Biochemist: The target is a translation elongation factor-like protein from the Terrabacteria group, possibly just one domain of it, and the binder is a 91-residue minibinder.

Target sequence: MTEFQVQGIKVGNVEEFRWRFMDALIRLDMSLRVGDKVQIVGPDTDFRQTIRQIRVYHEKVKRGKPGQRVWVPVEEHVRPGDAVVVISRPEEGPRQRLGSA

Starting binder: MSEREREREREREYRKERLGRALERMRRESGLKDPAVEFQVQKYVITGDPSSGFRLIRSLFRFAERNPEARELAEAFIAVVDELLEEAARQ

A model of the two together, with the target as the first chain:
């Protein structure tokens, strides 16, 4: 039996959620980049959003790296344990010079 | 403060009043406090973004599915959100 499902690459899990800042602390196993479209899923959670900001500690970064914990503003309520899955990543063209992170 | 900023503040207060009243009614009459709905009210009040309004409607639909006895309350709340979105679109 077939049904359409979006398959992506799981990059991490939500560890913490802050009501005041409407953001989530995500522990990354794989890179997360500003511009990524993600699906955040859990027992009570299922929604998609584009990643518009990533912070490591207090610093905005363009990419969260494996092993880091990052703060990400969320568009809907999330819970600790929710999975974060990258479902698409915009192509920026042939631009691999300098390797900035 | 610019006139544009003053107008945005008035719009935010209007959303806060309308959505707050609907949320209080749902809490009182259903006896339930749903974190997804609570979050989405906060987000839509603060931002005013149509996407936040649509996400609030979706959260209310899910609330109604999880709590069938409160379906009419959720539908009444959805009507308030629809009205706010329509009013914003006319401006």

How does the binder sit?

Structural biologist: No binding measurements exist here, so every structure and outcome is a computed prediction. On the binder's second helix, Phe39 nestles among the target's Phe17, Trp19, Met22 and the loop from Val74 to His77. Binder residues Pro35 and Glu38 lie against Trp19, while Gln40, Gln42 and Lys43 hydrogen-bond to the target backbone. From the third helix, Arg55 and Arg58 form salt bridges with the target's Glu76, and Arg62 reaches the backbone of its Asp46.

Biochemist: Each variant is compared with the parent sequence, the best design up to that point. What does Pro35 to Lys do?

Structural biologist: It is computed to be strongly unfavorable. Lysine touches the target's Trp19 and His77 just as proline does, so the contacts don't explain it. Proline's rigidity may matter near the start of this helix.

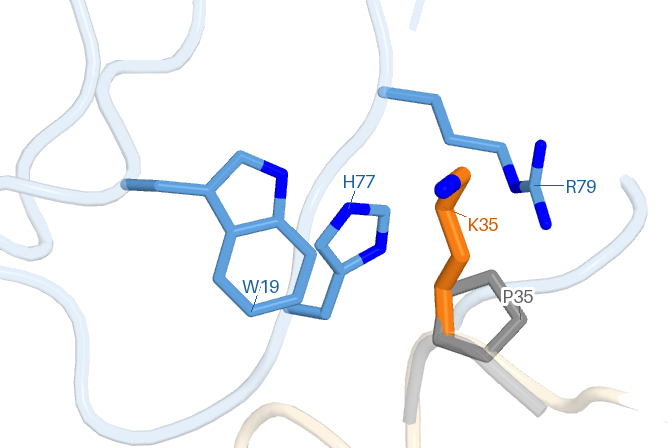
Pro35 to Lys beside Trp19, His77 and Arg79, with the old side chain gray, the new one orange and target residues blue. Dashes in these pictures mark polar contacts in a single prediction; the text counts only contacts that most of the models share.

Biochemist: And Gln42 to Met with Arg55 to Tyr?

Structural biologist: That variant is a far poorer predicted binder, with no reliable placement on the target. In the parent, Gln42 bonds to the backbone of the target's Trp19, and Arg55 pairs with its Glu76. Methionine lacks that amide and tyrosine that charge, but their effects can't be separated.

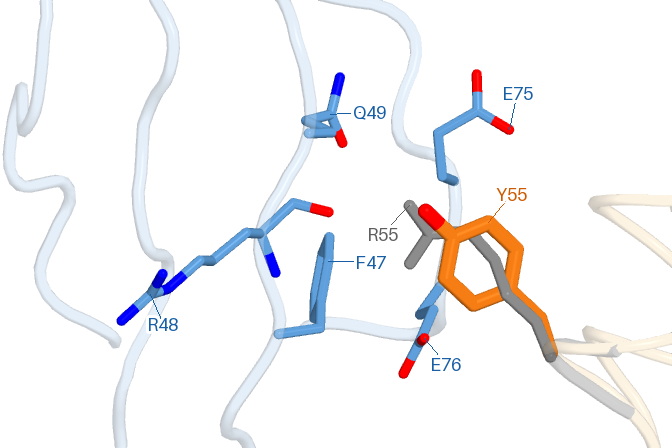
Arg55 to Tyr, overlaid on the parent pose, near target Arg48, Glu75 and Glu76.

Biochemist: What about Asp34 to Ser, in a binder loop?

Structural biologist: By the model, it is much less likely to bind. Neither residue keeps contact with the target, yet the binder's Lys43 loses its hold on Val74 and Glu75, and Arg55 its packing against Glu76. Aspartate may help position the helix that follows.

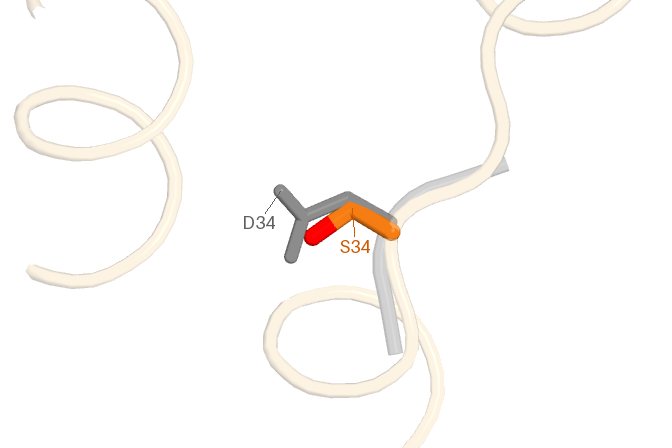
Asp34 to Ser, with no target residue near enough to show.

Biochemist: How does Glu38 to Lys fare?

Structural biologist: The mutation is computed to be very unfavorable. Glu38 rests against the target's Trp19, whereas with lysine the model finds no dependable pose. That one contact doesn't explain why reversing the charge costs so much.

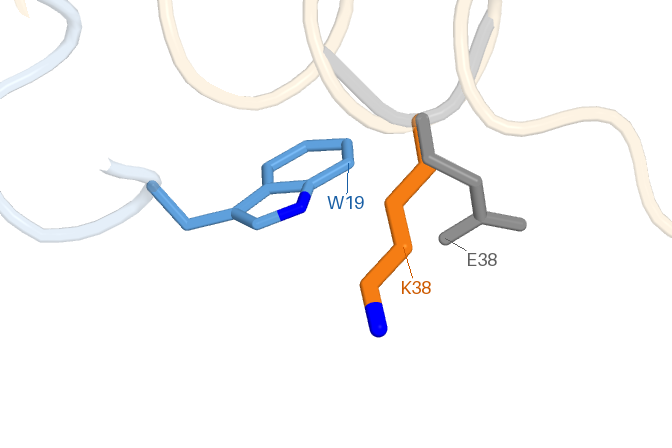
Glu38 to Lys, overlaid on the parent pose, beside target Trp19.

Biochemist: Suppose we take Arg55 to Lys.

Structural biologist: That gives a much poorer predicted binder. Arginine bonds to the backbone of the target's Arg48, lies along Glu75 and Glu76, and pairs with Glu76. Lysine makes only a salt bridge to Glu75, and the binder's Lys43 stops packing there. Charge alone seems insufficient, perhaps because arginine's broad guanidinium group can serve several partners.

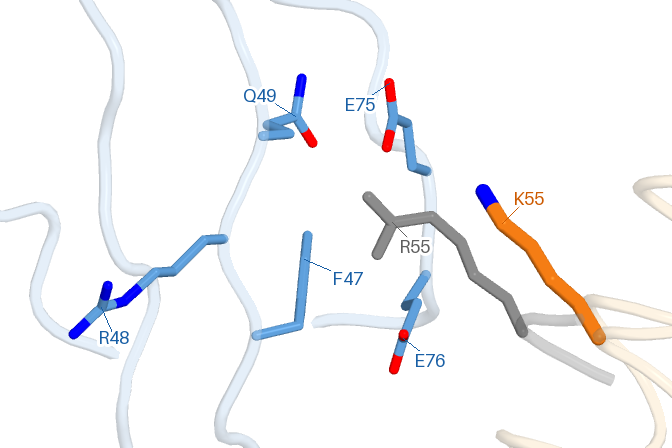
Arg55 to Lys among target Arg48, Glu75 and Glu76.

Biochemist: What of Pro35 to Ala together with Gln42 to Glu?

Structural biologist: The pair is computed to be unfavorable. Alanine keeps the target's His77 but loses Trp19. Glutamate still touches Met22 but, lacking an amide hydrogen to donate, loses the bond to the Trp19 backbone. The binder's Gln40 gains packing on Glu76, apparently too little to compensate.

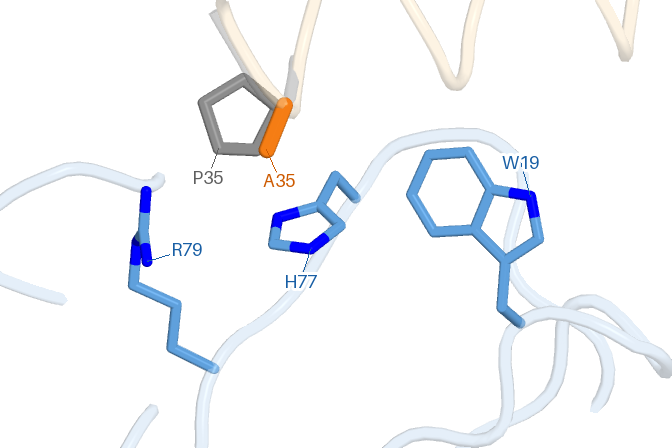
Pro35 to Ala near target Trp19, His77 and Arg79.

Biochemist: And Pro35 to Thr with Phe39 to Met?

Structural biologist: This variant is far less likely to bind, by the model, and its position is uncertain. Flexible methionine may fill the hollow by the target's Phe17, Trp19 and Met22 less well than a flat ring, though losing proline could also be responsible.

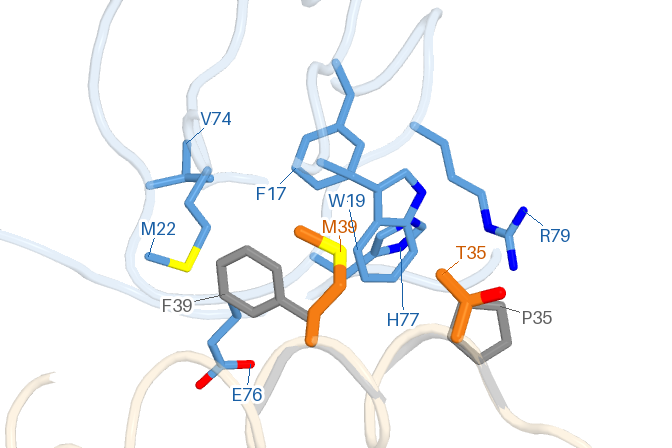
Phe39 to Met and Pro35 to Thr, overlaid on the parent pose, near target Phe17, Trp19, Met22 and His77.

Biochemist: What happens with Phe61 to Arg, on the third helix?

Structural biologist: It makes a better predicted binder and becomes the parent sequence. Neither side chain steadily touches the target, but the binder's Ile46 now packs against the target's Met22. The benefit is presumably indirect, perhaps a small adjustment of the helices.

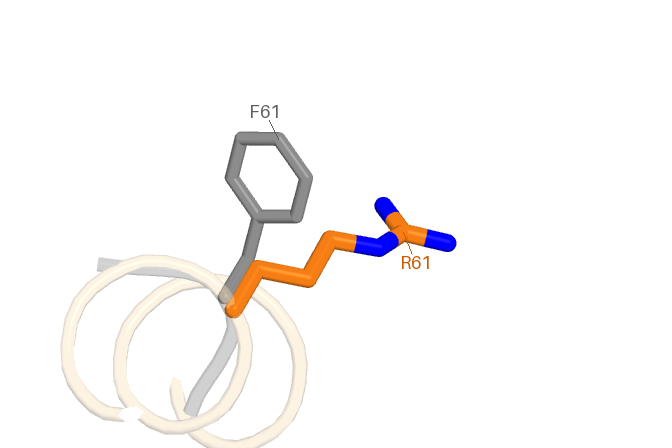
Phe61 to Arg, with no target residue within drawing range.

Biochemist: How about Arg58 to Leu?

Structural biologist: By the model, binding is much less likely, and no convincing pose emerges. In the parent, Arg58 bonds to the backbone of the target's Asp46 and pairs with Glu76. Leucine can do neither, which plausibly accounts for the drop.

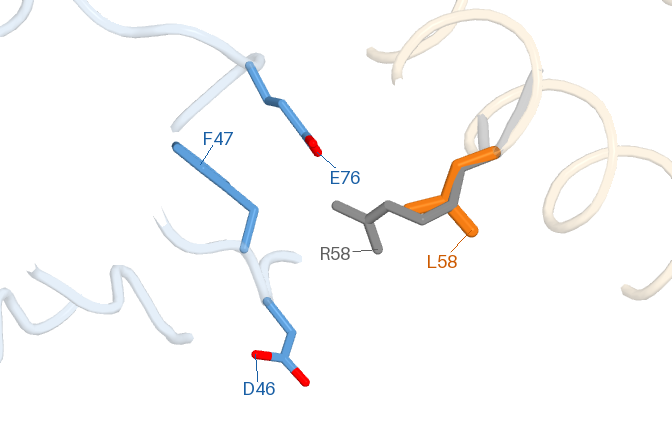
Arg58 to Leu, overlaid on the parent pose, near target Asp46, Phe47 and Glu76.

Biochemist: And Pro35 to Gln plus Gln40 to Asp?

Structural biologist: Together they are computed to be highly unfavorable, leaving the pose unresolved. Gln40 bonds to the backbone of the target's Glu75, and aspartate would bring negative charge beside that acidic loop. Proline is gone too, so the cause is ambiguous.

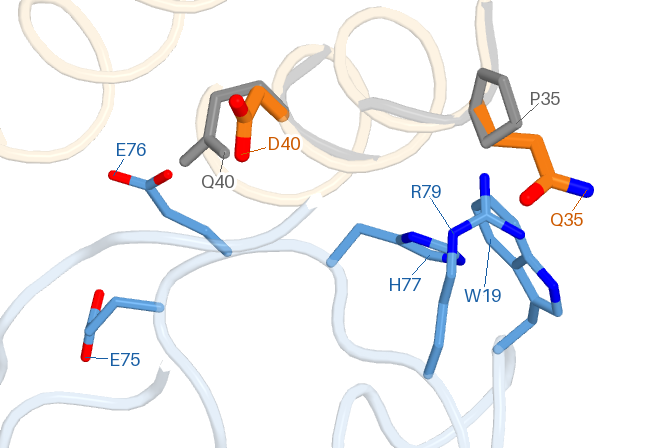
Pro35 to Gln and Gln40 to Asp, overlaid on the parent pose, near target Trp19, Glu75, Glu76 and His77.

Biochemist: What about Glu38 to Tyr with Gln40 to Leu?

Structural biologist: The result is a far poorer predicted binder that the model cannot place with confidence. Tyrosine adds bulk where Glu38 meets the target's Trp19, and leucine cannot make Gln40's hydrogen bond. This variant alone can't say which matters.

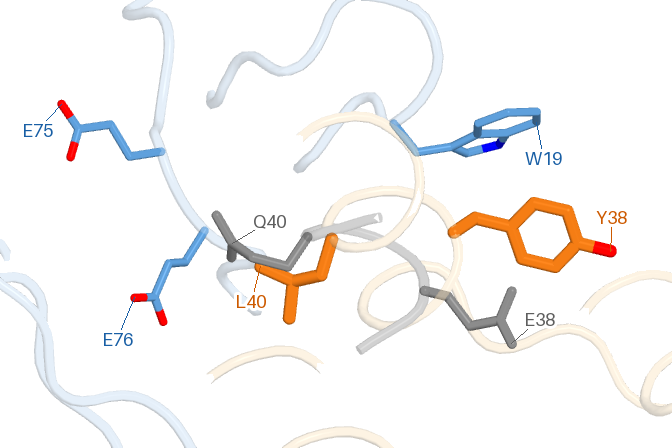
Gln40 to Leu and Glu38 to Tyr near target Trp19, Glu75 and Glu76.

Biochemist: And Lys33 to Ser with Ile46 to Glu?

Structural biologist: That combination is much less likely to bind, by the model. The binder adopts a different pose, where Ser33 grazes the target's Gln7, though Lys33 had no steady partner. Glu46 loses isoleucine's contact with the target's Met22, and a charge probably suits that nonpolar neighbor poorly, although either mutation could drive the shift.

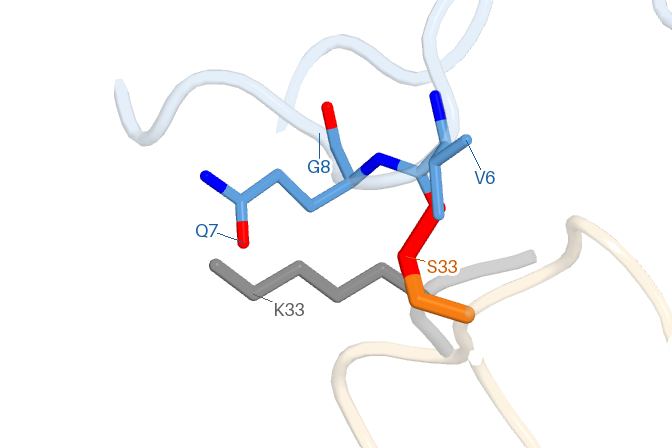
Lys33 to Ser near target Val6, Gln7 and Gly8, with the parent binder overlaid on the variant's pose.

Biochemist: What does Gln40 to Leu do alongside Ser51 to Asp?

Structural biologist: This pair is computed to be favorable, and both mutations enter the parent sequence. Leucine trades the bond to the target's Glu75 backbone for packing against Glu76. Unlike serine, Asp51 approaches the target, putting a like charge near Glu75. The binder's Lys43 gains a salt bridge to Glu75, while Arg58 loses its bridge to Glu76. Neither mutation earns sole credit, but leucine is evidently tolerated, which casts suspicion on Tyr38 in the earlier pairing.

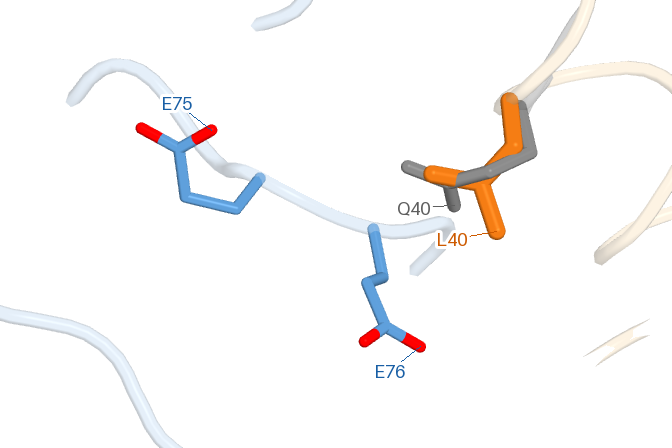
Gln40 to Leu beside target Glu75 and Glu76.

Biochemist: What about Ser52 to Tyr with Arg62 to Lys?

Structural biologist: They yield a much poorer predicted binder, without a trustworthy pose. In this parent, Ser52 just brushes the target's Glu75, and Arg62 pairs with Glu76. Tyrosine might crowd the loop, or the shorter lysine might miss its partner.

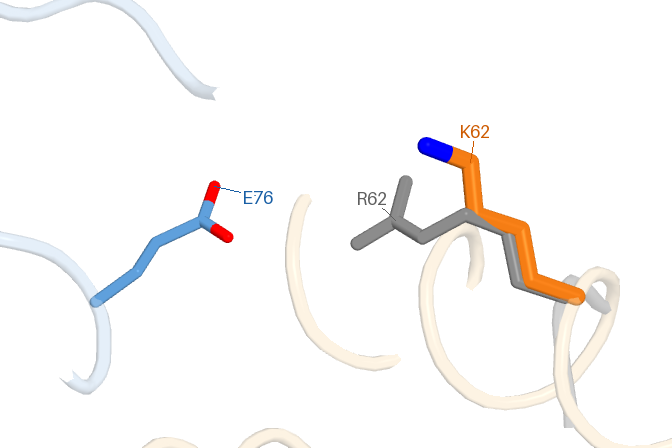
Arg62 to Lys, overlaid on the parent pose, near target Glu76.

Biochemist: And Ala36 to Asn?

Structural biologist: The model makes this variant more likely to bind, so it takes over as the parent sequence. Alanine scarcely reaches the target's His77. Asparagine packs against it and hydrogen-bonds to both its backbone and Glu76. An amide that donates and accepts hydrogen bonds seems well matched to this polar loop.

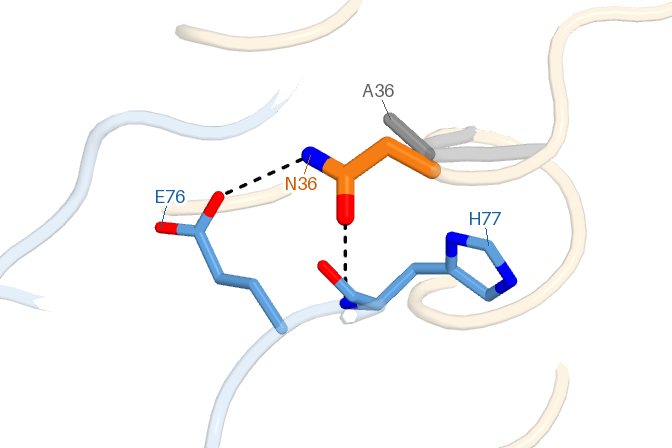
Ala36 to Asn beside target Glu76 and His77.

Biochemist: How does Pro35 to Gly turn out?

Structural biologist: It is computed to be unfavorable. Proline packs against the target's His77, whereas glycine only skims His77 and Trp19, and the binder's Phe39 loses Val74. As with lysine, losing proline's backbone restraint may be the cost.

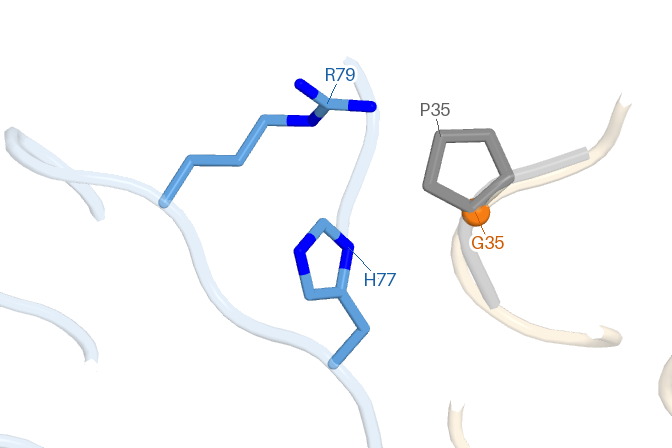
Pro35 to Gly near target His77 and Arg79.

Biochemist: And Phe39 to Ser with Leu40 to His?

Structural biologist: That variant is far less likely to bind, by the model, and has no settled pose. Serine is probably too small and polar to replace the ring among the target's Phe17, Trp19 and Met22, though histidine may also disturb Leu40's packing against Glu76.

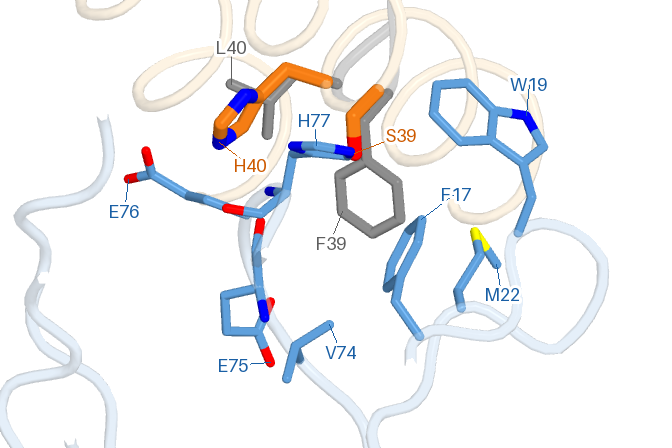
Phe39 to Ser and Leu40 to His, overlaid on the parent pose, near target Phe17, Trp19, Met22 and Glu76.

Biochemist: Which design comes out best overall?

Structural biologist: The one carrying Ala36 to Asn, Gln40 to Leu, Ser51 to Asp and Phe61 to Arg. It is a far better predicted binder than the start, with a confidently modelled interface in which Arg58 again pairs with the target's Glu76.

Final binder: MSEREREREREREYRKERLGRALERMRRESGLKDPNVEFLVQKYVITGDPDSGFRLIRSLRRFAERNPEARELAEAFIAVVDELLEEAARQ

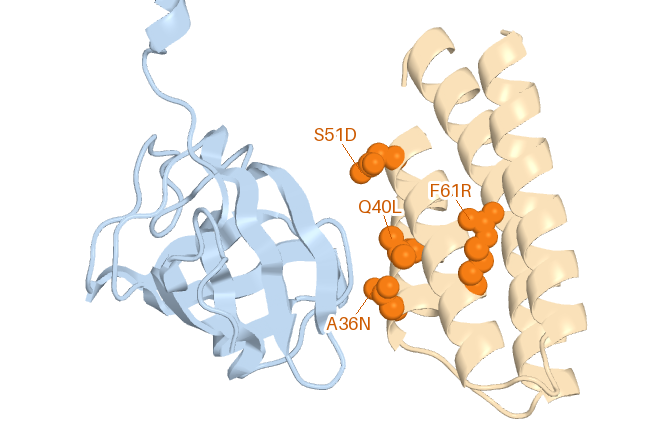
The whole final complex, with the target pale blue, the binder pale orange and side chains that differ from the start as orange spheres.

Biochemist: So what does this target want from a binder?

Structural biologist: The predictions favor a nonpolar center with polar anchors around it. The binder's Phe39 supplies an aromatic ring for the hollow by the target's Phe17, Trp19 and Met22, with nonpolar Ile46 against Met22 and Gln42's amide bonding to the Trp19 backbone. Along the target's acidic loop, they favor binder Asn36 for hydrogen bonds, Leu40 for packing, Lys43 toward Glu75, and arginines at 55, 58 and 62 around Glu76. They also favor keeping the binder's Asp34, Pro35 and Glu38, and Arg61 away from the interface.

The clearest things to avoid, judging by single mutations, are lysine at binder positions 35, 38 or 55, glycine at 35, serine at 34 and leucine at 58. The case for Phe39, Gln42, Ile46, Arg62 and Leu40 is less certain, because it rests on contacts and paired mutations.